Designing a minibinder for Hfx-Cass5

Our target is a bacterial protein containing the integron cassette protein Hfx-Cass5 domain. Its site combines a helical stretch bearing S27, Y28 and F31, a loop from Y33 to G38, and a neighbouring patch around T72.

Target sequence: MKKEILKKIEVLESGKLILILENKGQSYYQFVYREAAGVYWNPSLNGFISTEPKDWSYSKWFSHIVEVVNKTGIQLALSDNTEWIGLDSSDKEIILTEYSDQS

We begin with a 76-residue binder that faces the site with two helices and an N-terminal loop.

Starting sequence: EPAYGKKPEEMTLEQLERAIISSIRTLYAFAIYMIKWIKKNGGPENREELENMVTMYKNNAKILIAYMKEYERQLQ

Folding the sequences together gives this model.
């Protein structure tokens, strides 16, 4: 299983959530199963990006992106250096509680 | 209508059909990509990357199989 460390977790101006990798991702990350799941690889931003959120919180979108990507064989991990941009503190706390033990 | 985060048993027949077609398209494109990648980059120094791609392909195929099994179940 390929391990990728998250550099940034960011809400874009579009309102989409992106999980940006610390290291340059592989071009085959475009084949993460995305259409039915609403998750895409963005090679320019080096991250896994959501569709436009509708009825979900950003913490739910985070867990969904991680689950979709992990199912394909890519383990996404938080680090002490992960930057958080545009997320409410409540969403951040939920994510940290659920995923901070991943190493 | 999108089926974000739904398990196969939570999807409608229409959503399952779209998911099956999308999965087949992804697997087809990925197979072509891997063939081209092997021709260009194949060798011992890149074997781990090839193994990661094959693992991803296998996992996508498992997802497709799960959708097909549920589709069959709902048609009965």
């Amino acid at each position: 299983m390929k391990k990728e460390i998250l550099k940034k977790i960011e809400v874009l101006e579009s309102g989409k959530l992106i999980l940006i990798l610390e290291n340059k991702g592989q071009s085959y990350y475009q084949f993460v199963y995305r259409e039915a799941a609403g998750v895409y690889w963005n090679p320019s931003l080096n991250g896994f990006i959501s569709t436009e959120p509708k009825d979900w919180s950003y913490s739910k979108w985070f867990s969904h992106i991680v689950e979709v990507v992990n199912k394909t064989g890519i383990q996404l991990a938080l680090s002490d250096n992960t930057e958080w941009i545009g997320l409410d503190s409540s969403d951040k706390e939920i994510i940290l509680t659920e995923y901070s033990d991943q190493s | 209508e999108p089926a974000y985060g739904k398990k196969p048993e939570e999807m409608t027949l229409e959503q399952l059909e779209r998911a099956i077609i999308s999965s087949i398209r992804t697997l087809y494109a990925f197979a072509i990509y891997m063939i081209k990648w092997i021709k260009k980059n194949g060798g011992p120094e890149n074997r781990e990357e090839l193994e990661n791609m094959v693992t991803m392909y296998k996992n996508n195929a498992k997802i497709l199989i799960a959708y097909m099994k549920e589709y069959e179940r709902q048609l009965q």

All the structures and binding effects here are computed, not measured. Each design is compared with the parent sequence, the best so far, and substitutions always belong to the binder.

1. We change P to K at position 44 and N to D at position 52, and the design scores above the parent. Loop position 44 has no stable target contact, while position 52, on helix 2, still only grazes target K2 and Y28. Binder I63 gains contact with target R34, but the cause of the improvement is unclear. Both substitutions carry forward.

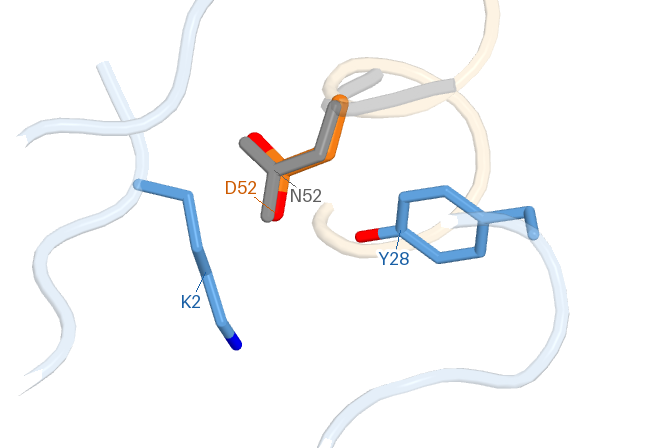
N to D at position 52 beside target K2 and Y28, with the old side chain gray, the new one orange and target residues blue. Here and below, any dashes link polar atoms that lie close in one sampled model; the text goes by what most predictions agree on, which may be fewer bonds.

2. S to R at position 23 and Y to L at position 33, both on helix 1, are predicted to impair binding greatly. The tyrosine hydrogen-bonds to target S27 and lies against Y28 and F31; leucine keeps only F31. The arginine also brings positive charge close to target R34, so either could be responsible.

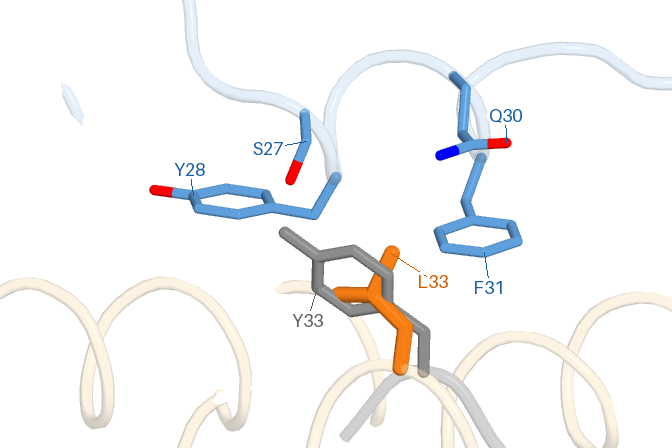
Y to L at position 33, with target S27, Y28 and F31.

3. With Y to R at position 33 and Y to I at position 67, the design scores below the parent. Arginine likewise keeps only target F31, while position 67 gives up a marginal contact with target A36. The missing aromatic ring and hydroxyl at 33 are the likelier cause.

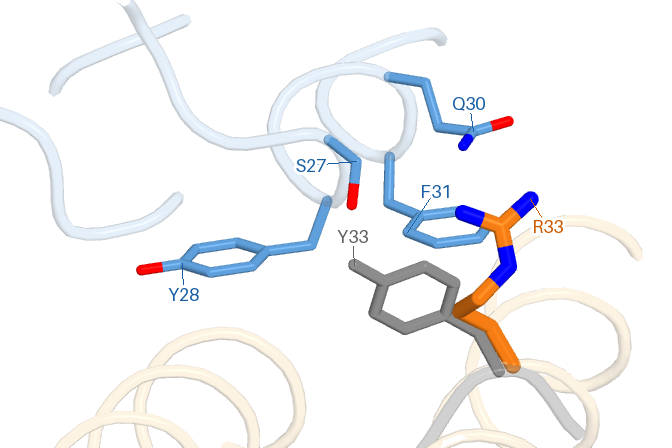
Y to R at position 33, with target S27, Y28 and F31.

4. E to F at position 49, D to E at position 52 and N to D at position 60 together score far below the parent. In the parent, binder E49 touches target Y28, and binder N60 hydrogen-bonds to target R34 and the F31 backbone. The variant cannot be placed reliably, so its contacts offer no explanation.

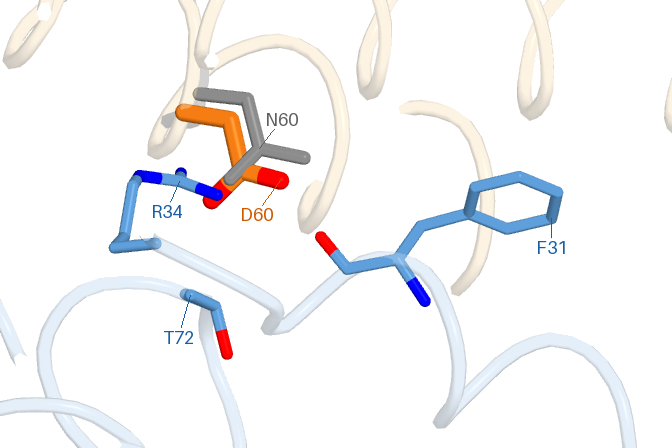
N to D at position 60, overlaid on the parent's pose, with target F31, R34 and T72.

5. Next come M to S at position 56 and Y to K at position 67, which are predicted to impair binding severely. The methionine, on helix 2, nestles among target Y28, F31, T72 and I74. Serine keeps Y28 and hydrogen-bonds to the T72 backbone, but probably leaves this space underfilled. The pose shifts, and the lysine's salt bridge to target E35 does not rescue the design.

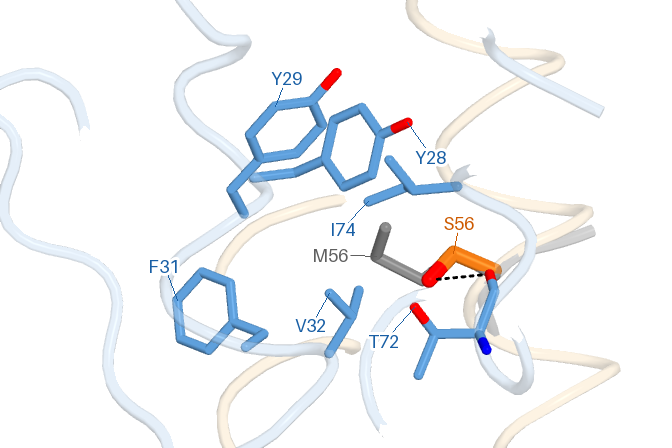
M to S at position 56, among target Y28, F31, T72 and I74.

6. Y to E at position 33 with I to D at position 63 scores far below the parent. Glutamate loses target S27 and Y28. Aspartate replaces a nonpolar contact with target R34 by a salt bridge, which may not repay the cost of shedding water.

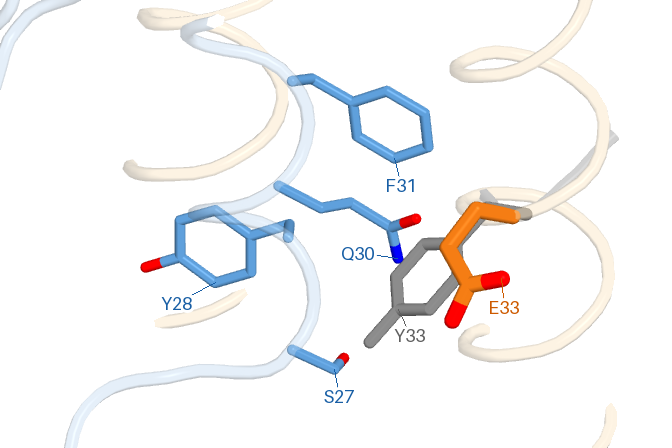
Y to E at position 33, with target S27, Y28 and F31.

7. We try T to Y at position 26, M to T at position 56 and N to R at position 59, and predicted binding is greatly impaired. Position 26 trades target F31 for target Y33. The short threonine loses target F31 and I74, and arginine gives up a hydrogen bond to the target's T72 backbone. Any of these could contribute.

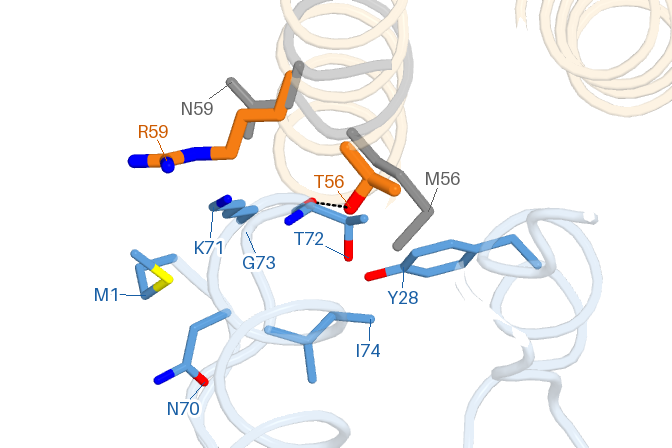
M to T at position 56 and N to R at position 59, with target Y28, K71, T72 and I74.

8. Combining M to S at position 56 with I to D at position 63 scores far below the parent. Serine retains only a hydrogen bond to the target's T72 backbone, while aspartate pairs with target R34. Polar contacts seem poor compensation for two lost hydrophobic side chains.

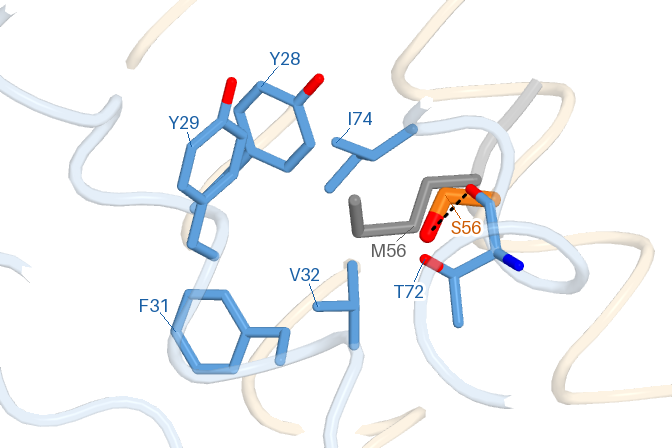
M to S at position 56, with target Y28, F31, T72 and I74.

9. E to D at position 49 and I to V at position 63 are predicted to impair binding. Each removes one carbon. Aspartate now only brushes target Y28, while valine still meets target R34, so reach may matter here.

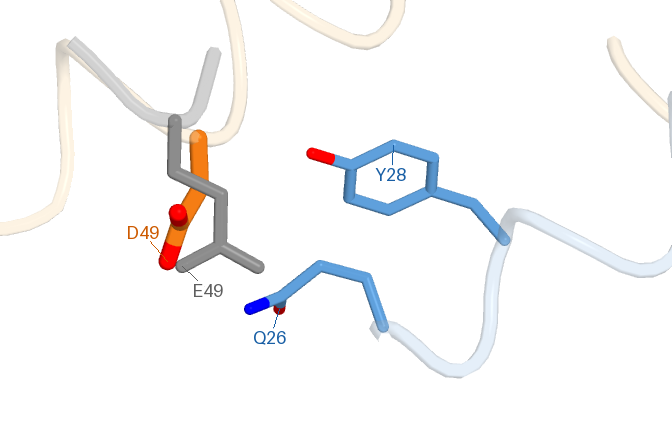
E to D at position 49, near target Q26 and Y28.

10. With S to E at position 23, E to L at position 49 and N to W at position 60, the design scores below the parent. Glutamate forms a salt bridge with target R34, leucine touches target Q26 and Y28, and tryptophan reaches target V32. However, binder T26 loses target F31 and binder I63 loses R34, perhaps through crowding by the large ring.

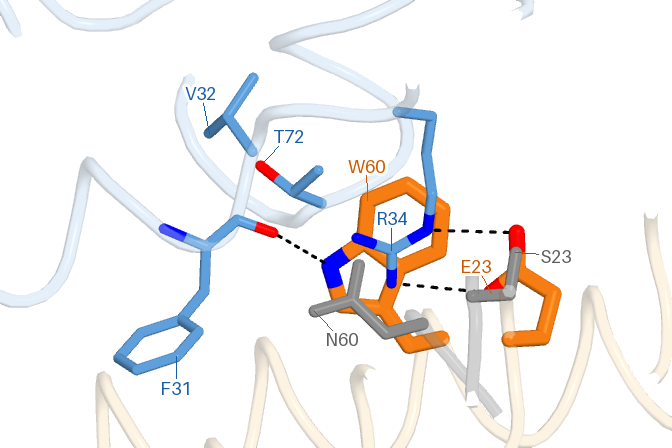
N to W at position 60 and S to E at position 23, with target F31, V32 and R34.

11. Y to R at position 4 and D to K at position 52 are predicted to impair binding sharply. The loop tyrosine rests against target A36, A37, G38, T51 and W61; arginine exchanges all these for W56. The lysine, meanwhile, probably repels nearby target K2.

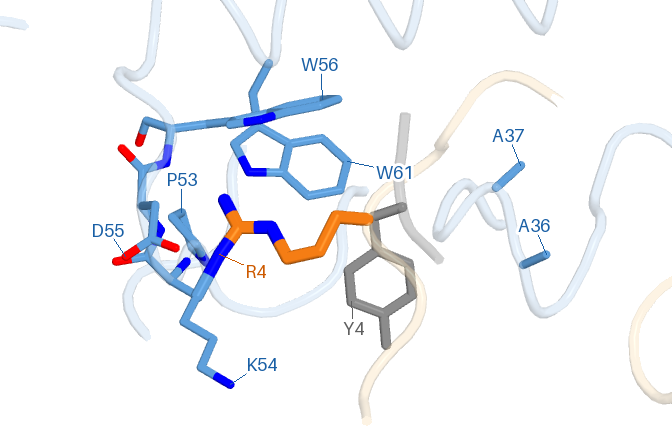
Y to R at position 4, with target A36, A37, W56 and W61.

12. D to Y at position 52 plus N to W at position 59 scores below the parent. The rings lie against target M1 and K2, and target K71 and T72, respectively. The asparagine's hydrogen bond to the T72 backbone disappears, and may be worth more than the added surface.

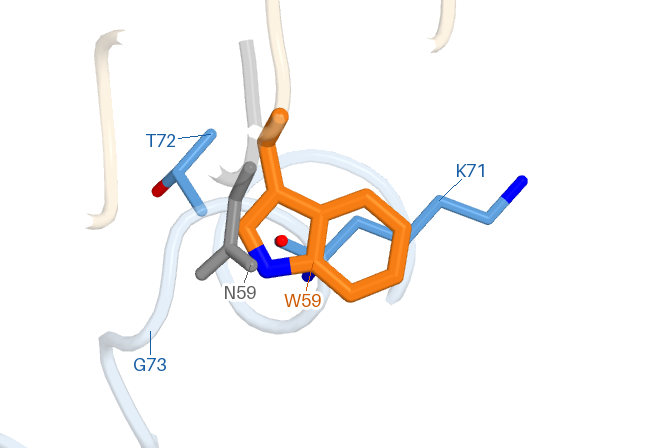
N to W at position 59, beside target K71, T72 and G73.

13. K to E at position 36 and T to S at position 55 are predicted to improve binding. Neither position contacts the target consistently, before or after. Binder S22 gains contact with target E35, but other contacts are lost, leaving the result unexplained. Both substitutions enter the parent sequence.

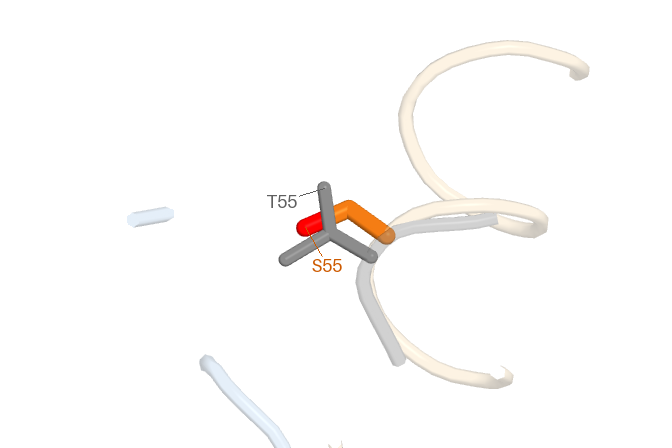
T to S at position 55, with no target residue close enough to draw.

14. We change S to G at position 22 and S to D at position 23, and the design scores far below the parent. Aspartate gains a salt bridge to target R34. Glycine, however, loses the serine's hydrogen bond to the target's E35 backbone and may loosen helix 1.

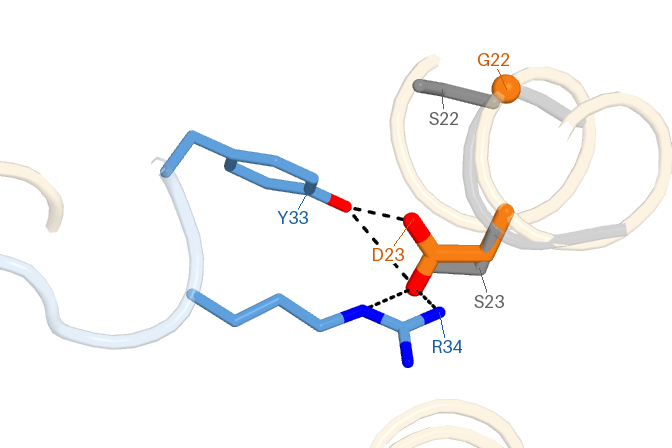
S to D at position 23 and S to G at position 22, with the old binder overlaid on the new pose beside target Y33 and R34.

15. A to V at position 19, R to E at position 25 and Y to L at position 33 are predicted to impair binding greatly. No trustworthy binding arrangement emerges. Of the original residues, only the tyrosine has substantial target contacts, making its removal the natural suspect.

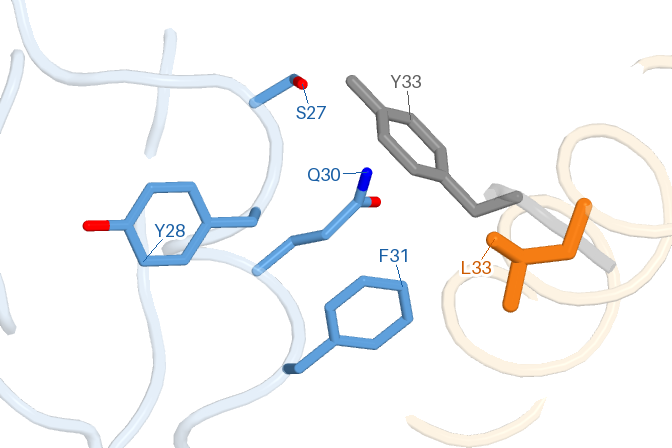
Y to L at position 33, with target S27, Y28 and F31.

16. S to Y at position 23, M to F at position 56 and I to T at position 63 score far below the parent. Tyrosine hydrogen-bonds to target R34, and phenylalanine keeps the methionine's partners. Threonine loses target R34 and K71, while binder S22 and T26 lose hydrogen bonds to the target loop. The damage may be spread across both helices.

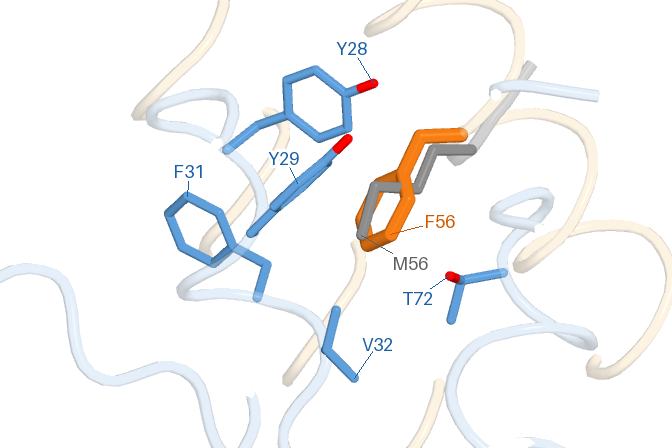
M to F at position 56, among target Y28, F31, V32 and T72.

17. With A to V at position 3, Y to N at position 33 and M to F at position 56, predicted binding is severely impaired. Valine meets target A36 and phenylalanine adds target I74, but asparagine loses target S27 and Y28. That loss is familiar, though the rigid ring at 56 may also fit poorly.

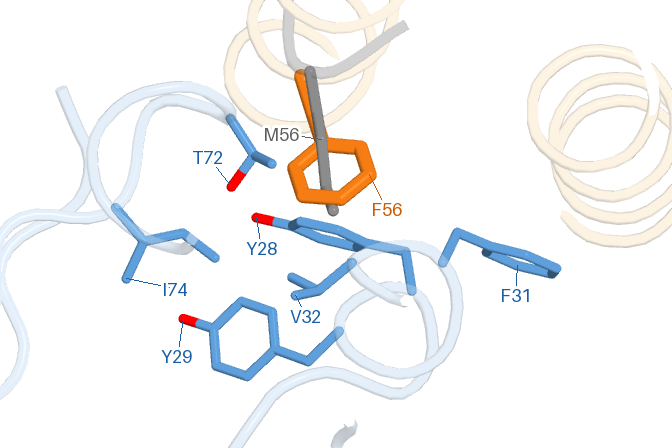
M to F at position 56, with target Y28, F31, T72 and I74.

18. S to D at position 23, R to A at position 47 and N to L at position 60 score above the parent. Aspartate forms a salt bridge with target R34, and leucine lies against that same arginine, which the asparagine only skims. Position 47 has no stable target contact. Meeting R34 with both charge and a nonpolar surface may explain the gain, and the aspartate's presence here points to glycine as the problem in design 14. All three substitutions are kept.

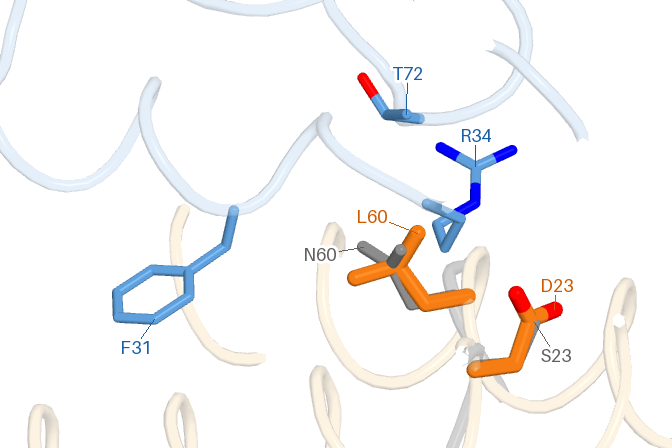
N to L at position 60 and S to D at position 23, with target F31, R34 and T72.

Design 18 is the best overall, carrying the substitutions from designs 1 and 13 as well. It scores far above the starting sequence, and its interface is predicted with confidence.

Final sequence: EPAYGKKPEEMTLEQLERAIISDIRTLYAFAIYMIEWIKKNGGKENAEELEDMVSMYKNLAKILIAYMKEYERQLQ

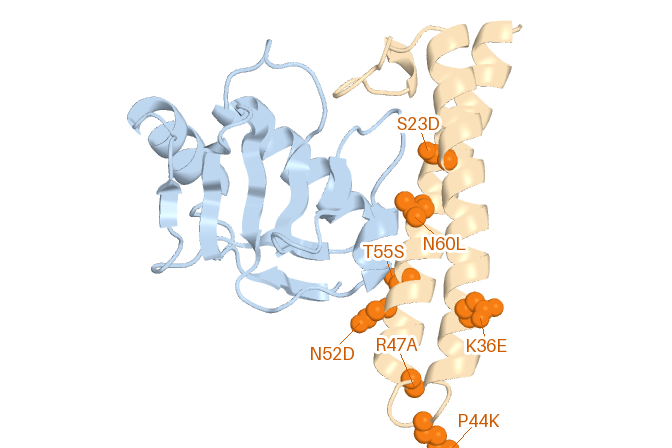
The final complex, with the target pale blue, the binder pale orange and side chains that differ from the start as orange spheres.

What does this target want? Substitutions were always tested in groups, so these are inferences. The predictions favor hydrophobic cover over target Y28 and F31, supplied by binder F30, Y33, M53 and M56. Tyrosine at 33 adds a hydrogen bond to target S27, and flexible methionine at 56 reaches target T72 and I74. Every design replacing either scores below its parent.

Around that core, the predictions favor small polar side chains that hydrogen-bond to the target's backbone: binder S22 to E35, T26 to Y33 and N59 to T72. Binder Y4 covers the target loop from A36 to G38, and binder R18 pairs with target E35. Target R34 seems best served by aspartate at 23 and leucine at 60, with isoleucine retained at 63.

The predictions argue against positive charge facing target R34 or K2, glycine at 22, tryptophan at 59 or 60, and trading the hydrophobic side chains at 56 and 63 for small polar ones, even when a new hydrogen bond or salt bridge appears.